Shaping a minibinder against fission yeast pmp20

The binder covers an exposed β-strand and the neighbouring loops, including the N-terminus, of peroxisomal membrane associated protein 20 (pmp20) from Schizosaccharomyces pombe.

Target sequence: MVAVGSTLPKVTLWENKPEEVVEFPSQGKFIIVGVPGAFTPPCSSQVPGYIANEKQFAAKGISGIYVVAVNDVFVTKAWKKSFDGGEQSGVHFVADWNGEFTKAFDAGFDASGLLGPLRSKRYAAVVENGKVVKVFIENEVTDVDISSADKVLSSL

Starting minibinder, 95 residues: MSISIEVEITDPKTGEVYVSSFSVDSPERLEELLKELMQSIKKRGVDKIEVRVRADDPEKARELAELIVRIFKELGFTNIRVEIRGNEIRVTAEL

Predicted complex (target, then binder):
Amino acid sequence: MVAVGSTLPKVTLWENKPEEVVEFPSQGKFIIVGVPGAFTPPCSSQVPGYIANEKQFAAKGISGIYVVAVNDVFVTKAWKKSFDGGEQSGVHFVADWNGEFTKAFDAGFDASGLLGPLRSKRYAAVVENGKVVKVFIENEVTDVDISSADKVLSSL
Amino acid sequence: MSISIEVEITDPKTGEVYVSSFSVDSPERLEELLKELMQSIKKRGVDKIEVRVRADDPEKARELAELIVRIFKELGFTNIRVEIRGNEIRVTAEL
Repeated sequence: MVAVGSTLPKVTLWENKPEEVVEFPSQGKFIIVGVPGAFTPPCSSQVPGYIANEKQFAAKGISGIYVVAVNDVFVTKAWKKSFDGGEQSGVHFVADWNGEFTKAFDAGFDASGLLGPLRSKRYAAVVENGKVVKVFIENEVTDVDISSADKVLSSL
Repeated sequence: MSISIEVEITDPKTGEVYVSSFSVDSPERLEELLKELMQSIKKRGVDKIEVRVRADDPEKARELAELIVRIFKELGFTNIRVEIRGNEIRVTAEL
């Protein structure tokens, strides 16, 4: 499982287009939101809270929010655009198309019965100066509770 | 059943505080979670831990406290202290 005190995996991630690489900040405080899959109903119910609360997160010192899904960049880009205010949002919609980040972060589960061989568990991680300092892991991948924007924000 | 768990560790060198939050639906799942988590914590050299649990009611809280204490003893933790306030449990321990 995702462990506090650990550093982030050095694994390539993408956003917007196939040649555009995501680099996580080495300093400061930001949030990773792991989700089982773009466009799925629970994931799509969770994300609007992060978009709507960008300013409140920034007021708490959060420099960025990175929604990570085991999907390709064309899917995550389209998913971002599907939300009201999505295109204007500073929230990063990040593609872990080969699942290597999710696997190295120990956040994967076998979704073969529904979504595919490897998908991300539902979690939120607060990263400070390159280390995971808080983590919120849902019991079921379909639950949106402790990893919701409101719950994570209230913990800061 | 819904069991909320927070596990807090402090880095002895830097004083940095780390918190892991989980929700589980059974005592068996709680046991699996704690065993996996404690093995990871031991590898990092952490020597103190605090576990906070919220149960559905005080009777379940007492049962979970006994389970947590058994797990900590099995894993070699010492100086195990338990506080129970209603449906909330706080267990601290050392390695």

The binder's second strand pairs backbone to backbone with target Val133, Val135 and Ile137, while its first helix covers target Met1. Every structure and outcome here comes from computer prediction, with nothing measured in a laboratory. Substitutions are made in the template, meaning the best binder so far.

Problem: In the binder's second strand, Tyr18 rests against target Val4, Gly5, Val132 and Val133. What does Tyr18→Ile do?

Solution: The design ranks worse and is set aside. No reliable placement on the target emerges, but the shorter isoleucine probably cannot span the patch that the ring covers.

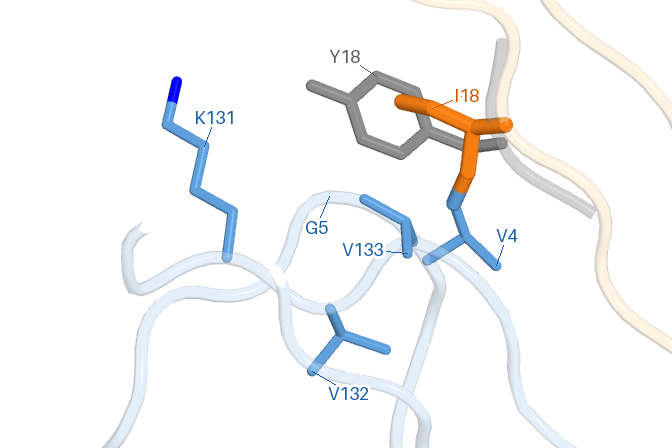
Tyr18→Ile near target Val4, Gly5 and Val133, with the old side chain gray, the new one orange and target residues blue. Throughout, dashed lines are the polar contacts of just the one model drawn; a bond that most other predictions lack is treated as absent in the text.

Problem: Further along that strand, Ser23 only grazes target Ile137, Glu138, Asn139 and Ile146. How does Ser23→Asn fare?

Solution: It ranks about level, so the template stays. Asparagine hydrogen-bonds to target Asp145, perhaps merely replacing bonds to water.

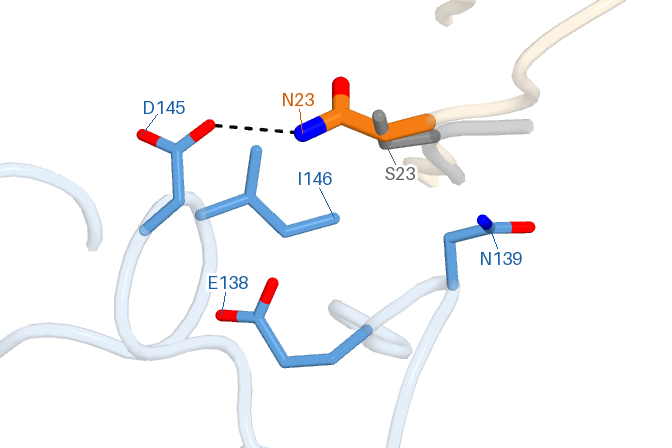
Ser23→Asn near target Asn139, Asp145 and Ile146.

Problem: Ser40, in the binder's first helix, has no lasting target contact. What comes of Ser40→Arg?

Solution: The ranking hardly moves, and serine stays. Arginine forms a salt bridge with target Asp106 and a hydrogen bond to the target's Met1 backbone, but immobilizing a flexible side chain may offset the gain.

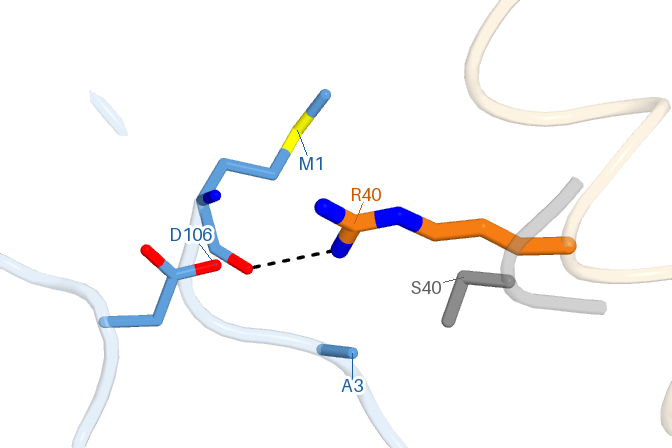
Ser40→Arg with target Met1, Ala3 and Asp106.

Problem: In the second strand, Ser20 brushes target Val4 and Val135, while Ser21 pairs with the backbone of target Val135 and Ile137 and touches Phe136. What happens with Ser20→Tyr and Ser21→Phe?

Solution: The design scores far above the template and replaces it. Tyr20 lies against target Met1, Val4, Val135 and Ile137 and hydrogen-bonds to the target backbone at Val2 and Val4. Phe21 keeps the pairing and covers target Lys134, Phe136, Ile146 and Ser155. The rings probably bury hydrophobic surface beyond serine's reach, though their contributions cannot be separated.

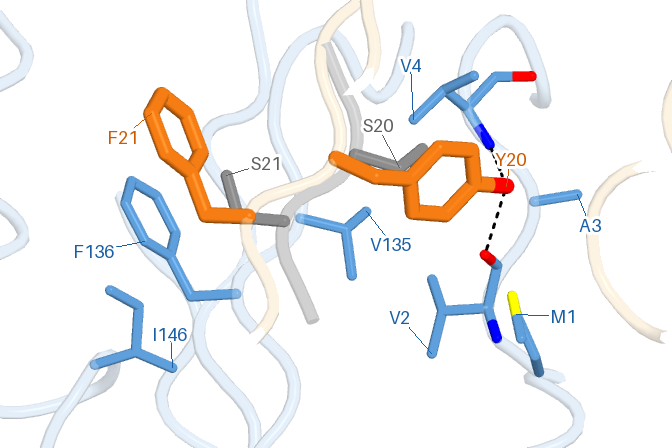
Ser20→Tyr and Ser21→Phe among target Met1, Val4, Val135, Phe136 and Ile146.

Problem: The binder's Ser2 sits in a loop without a regular target partner. Does Ser2→Arg matter?

Solution: It is favored by the calculation and joins the template. Arginine makes a salt bridge with target Asp145, which apparently outweighs the nearby positive charge of target Lys151 and contacts lost by binder Tyr20 and Ser23.

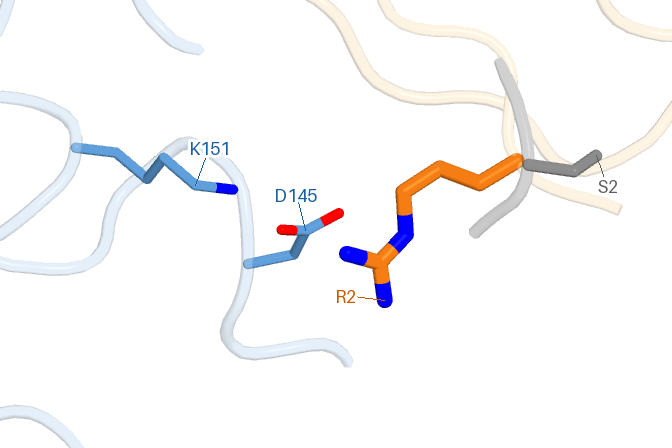
Ser2→Arg with target Asp145 and Lys151.

Problem: Binder Tyr20 nestles against the target's N-terminus and Val135, and binder Ser23 hydrogen-bonds to target Asp145. What follows from Tyr20→Leu with Ser23→Leu?

Solution: The design ranks far worse and is dropped. Its position on the target is uncertain. Leucine can make neither residue's side-chain hydrogen bonds, a plausible cause, but either substitution could be responsible.

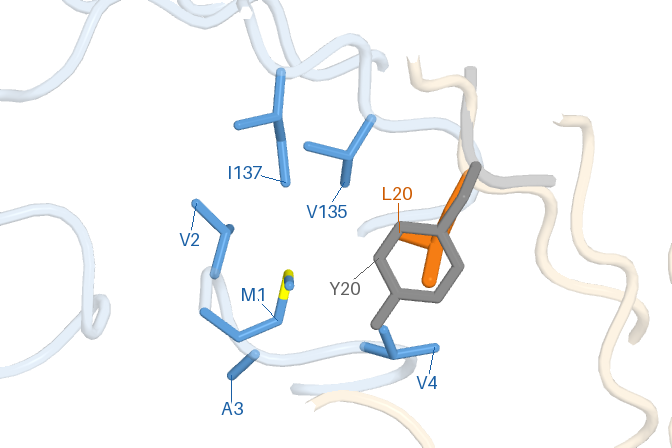
Tyr20→Leu near target Met1, Val2, Val4 and Val135.

Problem: Binder Phe21 covers target Lys134, Phe136, Ile146 and Ser155, while the binder's loop residue Asp25 skims target Asn139. How do Phe21→Val and Asp25→Tyr compare?

Solution: They rank about even with the template, which stands. Valine retains the strand pairing and touches target Lys134 and Phe136, while Tyr25 leans on target Asn139 and hydrogen-bonds to Asp145. Either a smaller hydrophobic residue suffices at 21, or the tyrosine compensates.

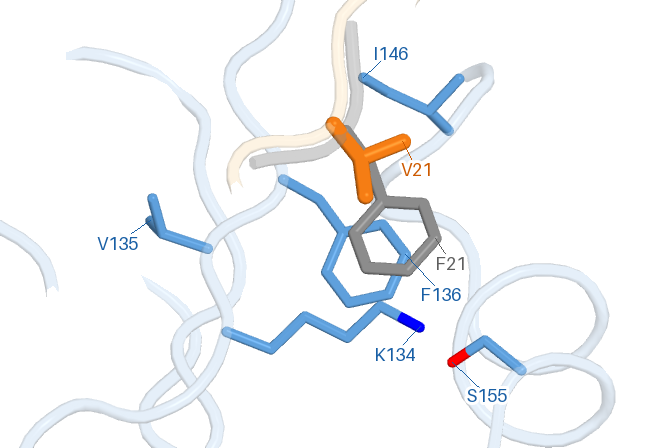
Phe21→Val with target Lys134, Phe136, Ile146 and Ser155.

Problem: Ser4 in the binder's first strand and Ser40 and Lys43 in its first helix have no persistent target contacts. What about Ser4→Tyr, Ser40→Phe and Lys43→Arg?

Solution: The calculation shows no clear preference, and none is kept. Tyr4 hydrogen-bonds to target Asp145 and lies against it and Ile146, Phe40 meets target Ala3, and Arg43 stays free. Binder Arg44 loses its bond to the target's Val4 backbone, possibly cancelling the gains.

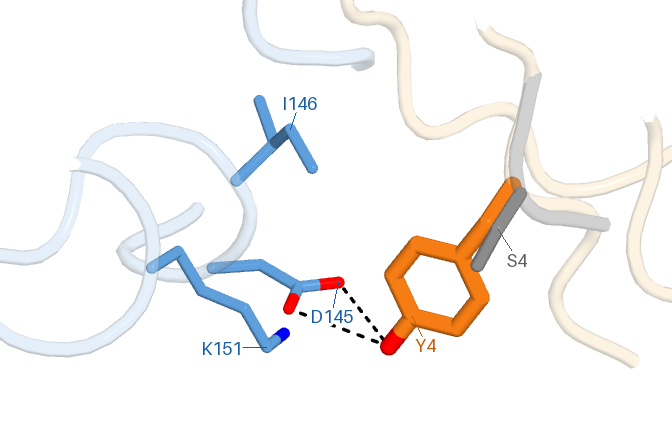
Ser4→Tyr near target Asp145, Ile146 and Lys151.

Problem: Binder Leu33, in the first helix, just reaches target Met1, while Ser4 and Ser40 remain unengaged. What do Ser4→Tyr, Leu33→Met and Ser40→Arg do together?

Solution: This design scores slightly above the template and takes its place. Tyr4 again engages target Asp145 and Ile146, Met33 touches target Ile137, and Arg40 pairs with target Asp106. Binder Arg2 also gains a salt bridge to target Asp143. Small benefits may add up, with no single substitution shown to be responsible.

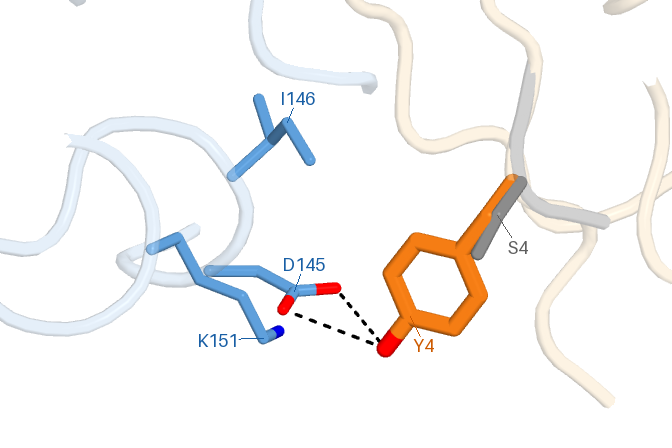
Ser4→Tyr beside target Asp145, Ile146 and Lys151.

Problem: Binder Met33 now touches target Ile137, whereas Arg54 in the binder's third strand has no stable target contact. Where do Met33→Leu and Arg54→Glu lead?

Solution: The design ranks about the same, leaving the template unchanged. Leucine only brushes target Met1, and Glu54 stays off the interface, suggesting that methionine's contact is worth little alone.

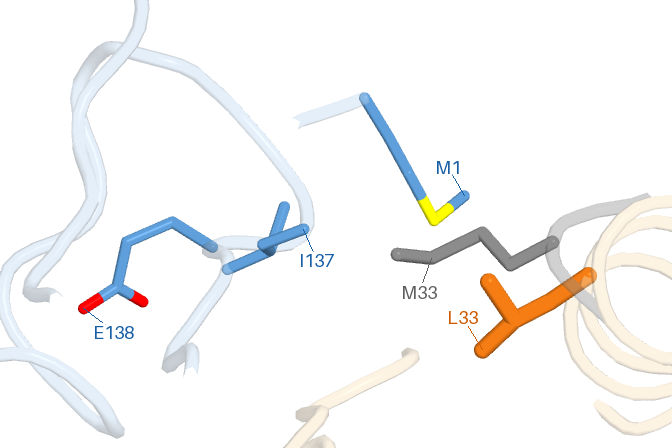
Met33→Leu with target Met1, Ile137 and Glu138.

Problem: Binder Ser23 bonds to the target's Asn139 backbone and Asp145 and touches its Ile146. Binder Met33 meets target Ile137, and Lys60 in the second helix has no target partner. How do Ser23→Asn, Met33→Gln and Lys60→Leu fare?

Solution: The combination is disfavored by the calculation and discarded. Asn23 still bonds to target Asn139 and Asp145, but Gln33 only skims target Met1 and Asn139, and binder Arg2, Tyr4 and Tyr20 lose contacts. Polar glutamine may suit this hydrophobic spot poorly, although its effect is not isolated.

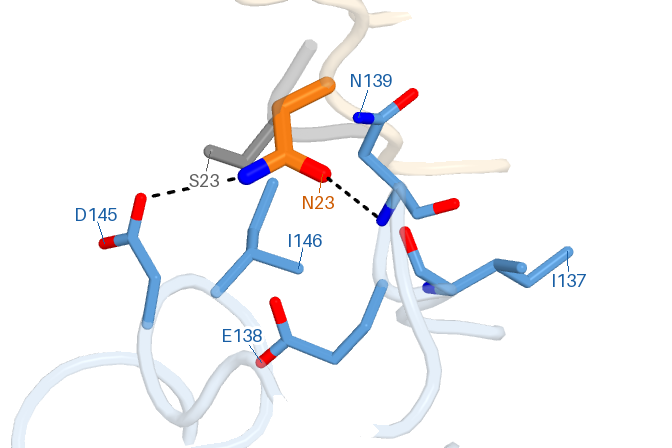
Ser23→Asn beside target Ile137, Asn139 and Asp145.

Problem: Binder Tyr4 hydrogen-bonds to target Asp145 and rests on it and Ile146. What is the effect of Tyr4→Arg?

Solution: The ranking is essentially unchanged, and tyrosine stays. Arginine forms a salt bridge with target Asp145 and lies along target Ile146 and Lys151. Repulsion from that lysine may balance the attraction.

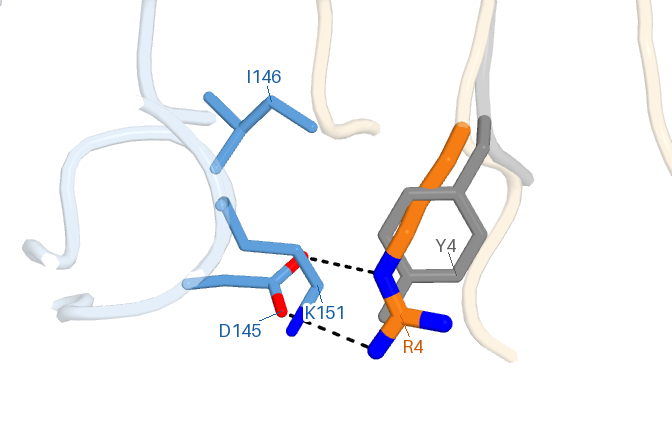
Tyr4→Arg with target Asp145, Ile146 and Lys151.

Problem: Binder Ser23 still contacts target Asn139, Asp145 and Ile146, and Met33 contacts target Ile137. Ala93, in the binder's fifth strand, is off the interface. What results from Ser23→Asn, Met33→Leu and Ala93→Val?

Solution: The design ties roughly with the template and is not adopted. Asn23 keeps serine's partners and adds a hydrogen bond to target Glu138, Leu33 grazes target Met1, and Val93 stays clear. The extra bond may make up for packing lost at binder positions 20 and 33.

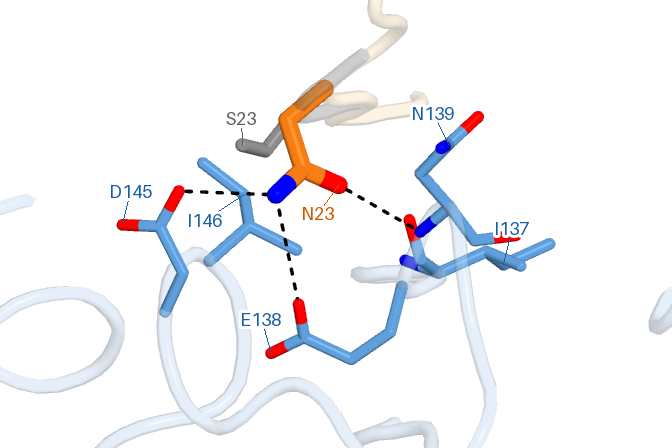
Ser23→Asn among target Glu138, Asn139, Asp145 and Ile146.

Problem: From the binder's first helix, Arg29 hydrogen-bonds to the backbone of target Asn139. What does Arg29→Tyr do?

Solution: It scores below the template, so arginine stays. Tyrosine scarcely reaches target Asn139, and binder Arg2 and Ser23 lose contacts with the same target loop. Arginine's long, flexible hydrogen-bond donor may help seat this end of the interface.

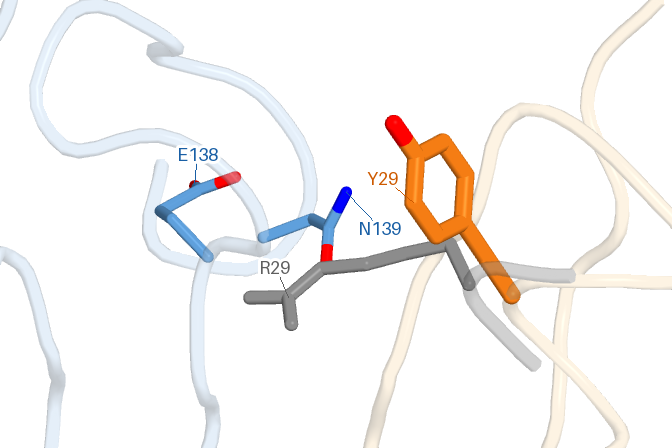
Arg29→Tyr near target Glu138 and Asn139.

The best design carries Ser2→Arg, Ser4→Tyr, Ser20→Tyr, Ser21→Phe, Leu33→Met and Ser40→Arg. It ranks far better than the start, with a confidently predicted interface.

Final sequence: MRIYIEVEITDPKTGEVYVYFFSVDSPERLEEMLKELMQRIKKRGVDKIEVRVRADDPEKARELAELIVRIFKELGFTNIRVEIRGNEIRVTAEL

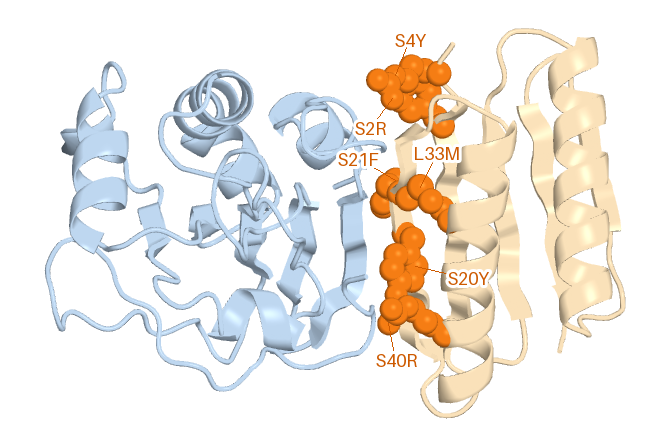
The final complex, with the target pale blue, the binder pale orange and side chains that differ from the start as orange spheres.

The predictions favor a binder that pairs with the target's exposed strand and the following loop through backbone positions 19, 21 and 23. Tyrosines at 18 and 20 cover the hydrophobic patch around target Val4, with Tyr20 also bonding to the target backbone. Position 21 suits a hydrophobic side chain over target Phe136, and 23 a small polar one. Arginine is favored at 2, facing target Asp143 and Asp145, and at 29, reaching target Asn139. There is more latitude at 4 (tyrosine or arginine), 33 (methionine or leucine) and 40. The calculations advise against isoleucine at 18, leucines at 20 and 23 together, tyrosine at 29 and, less certainly, glutamine at 33.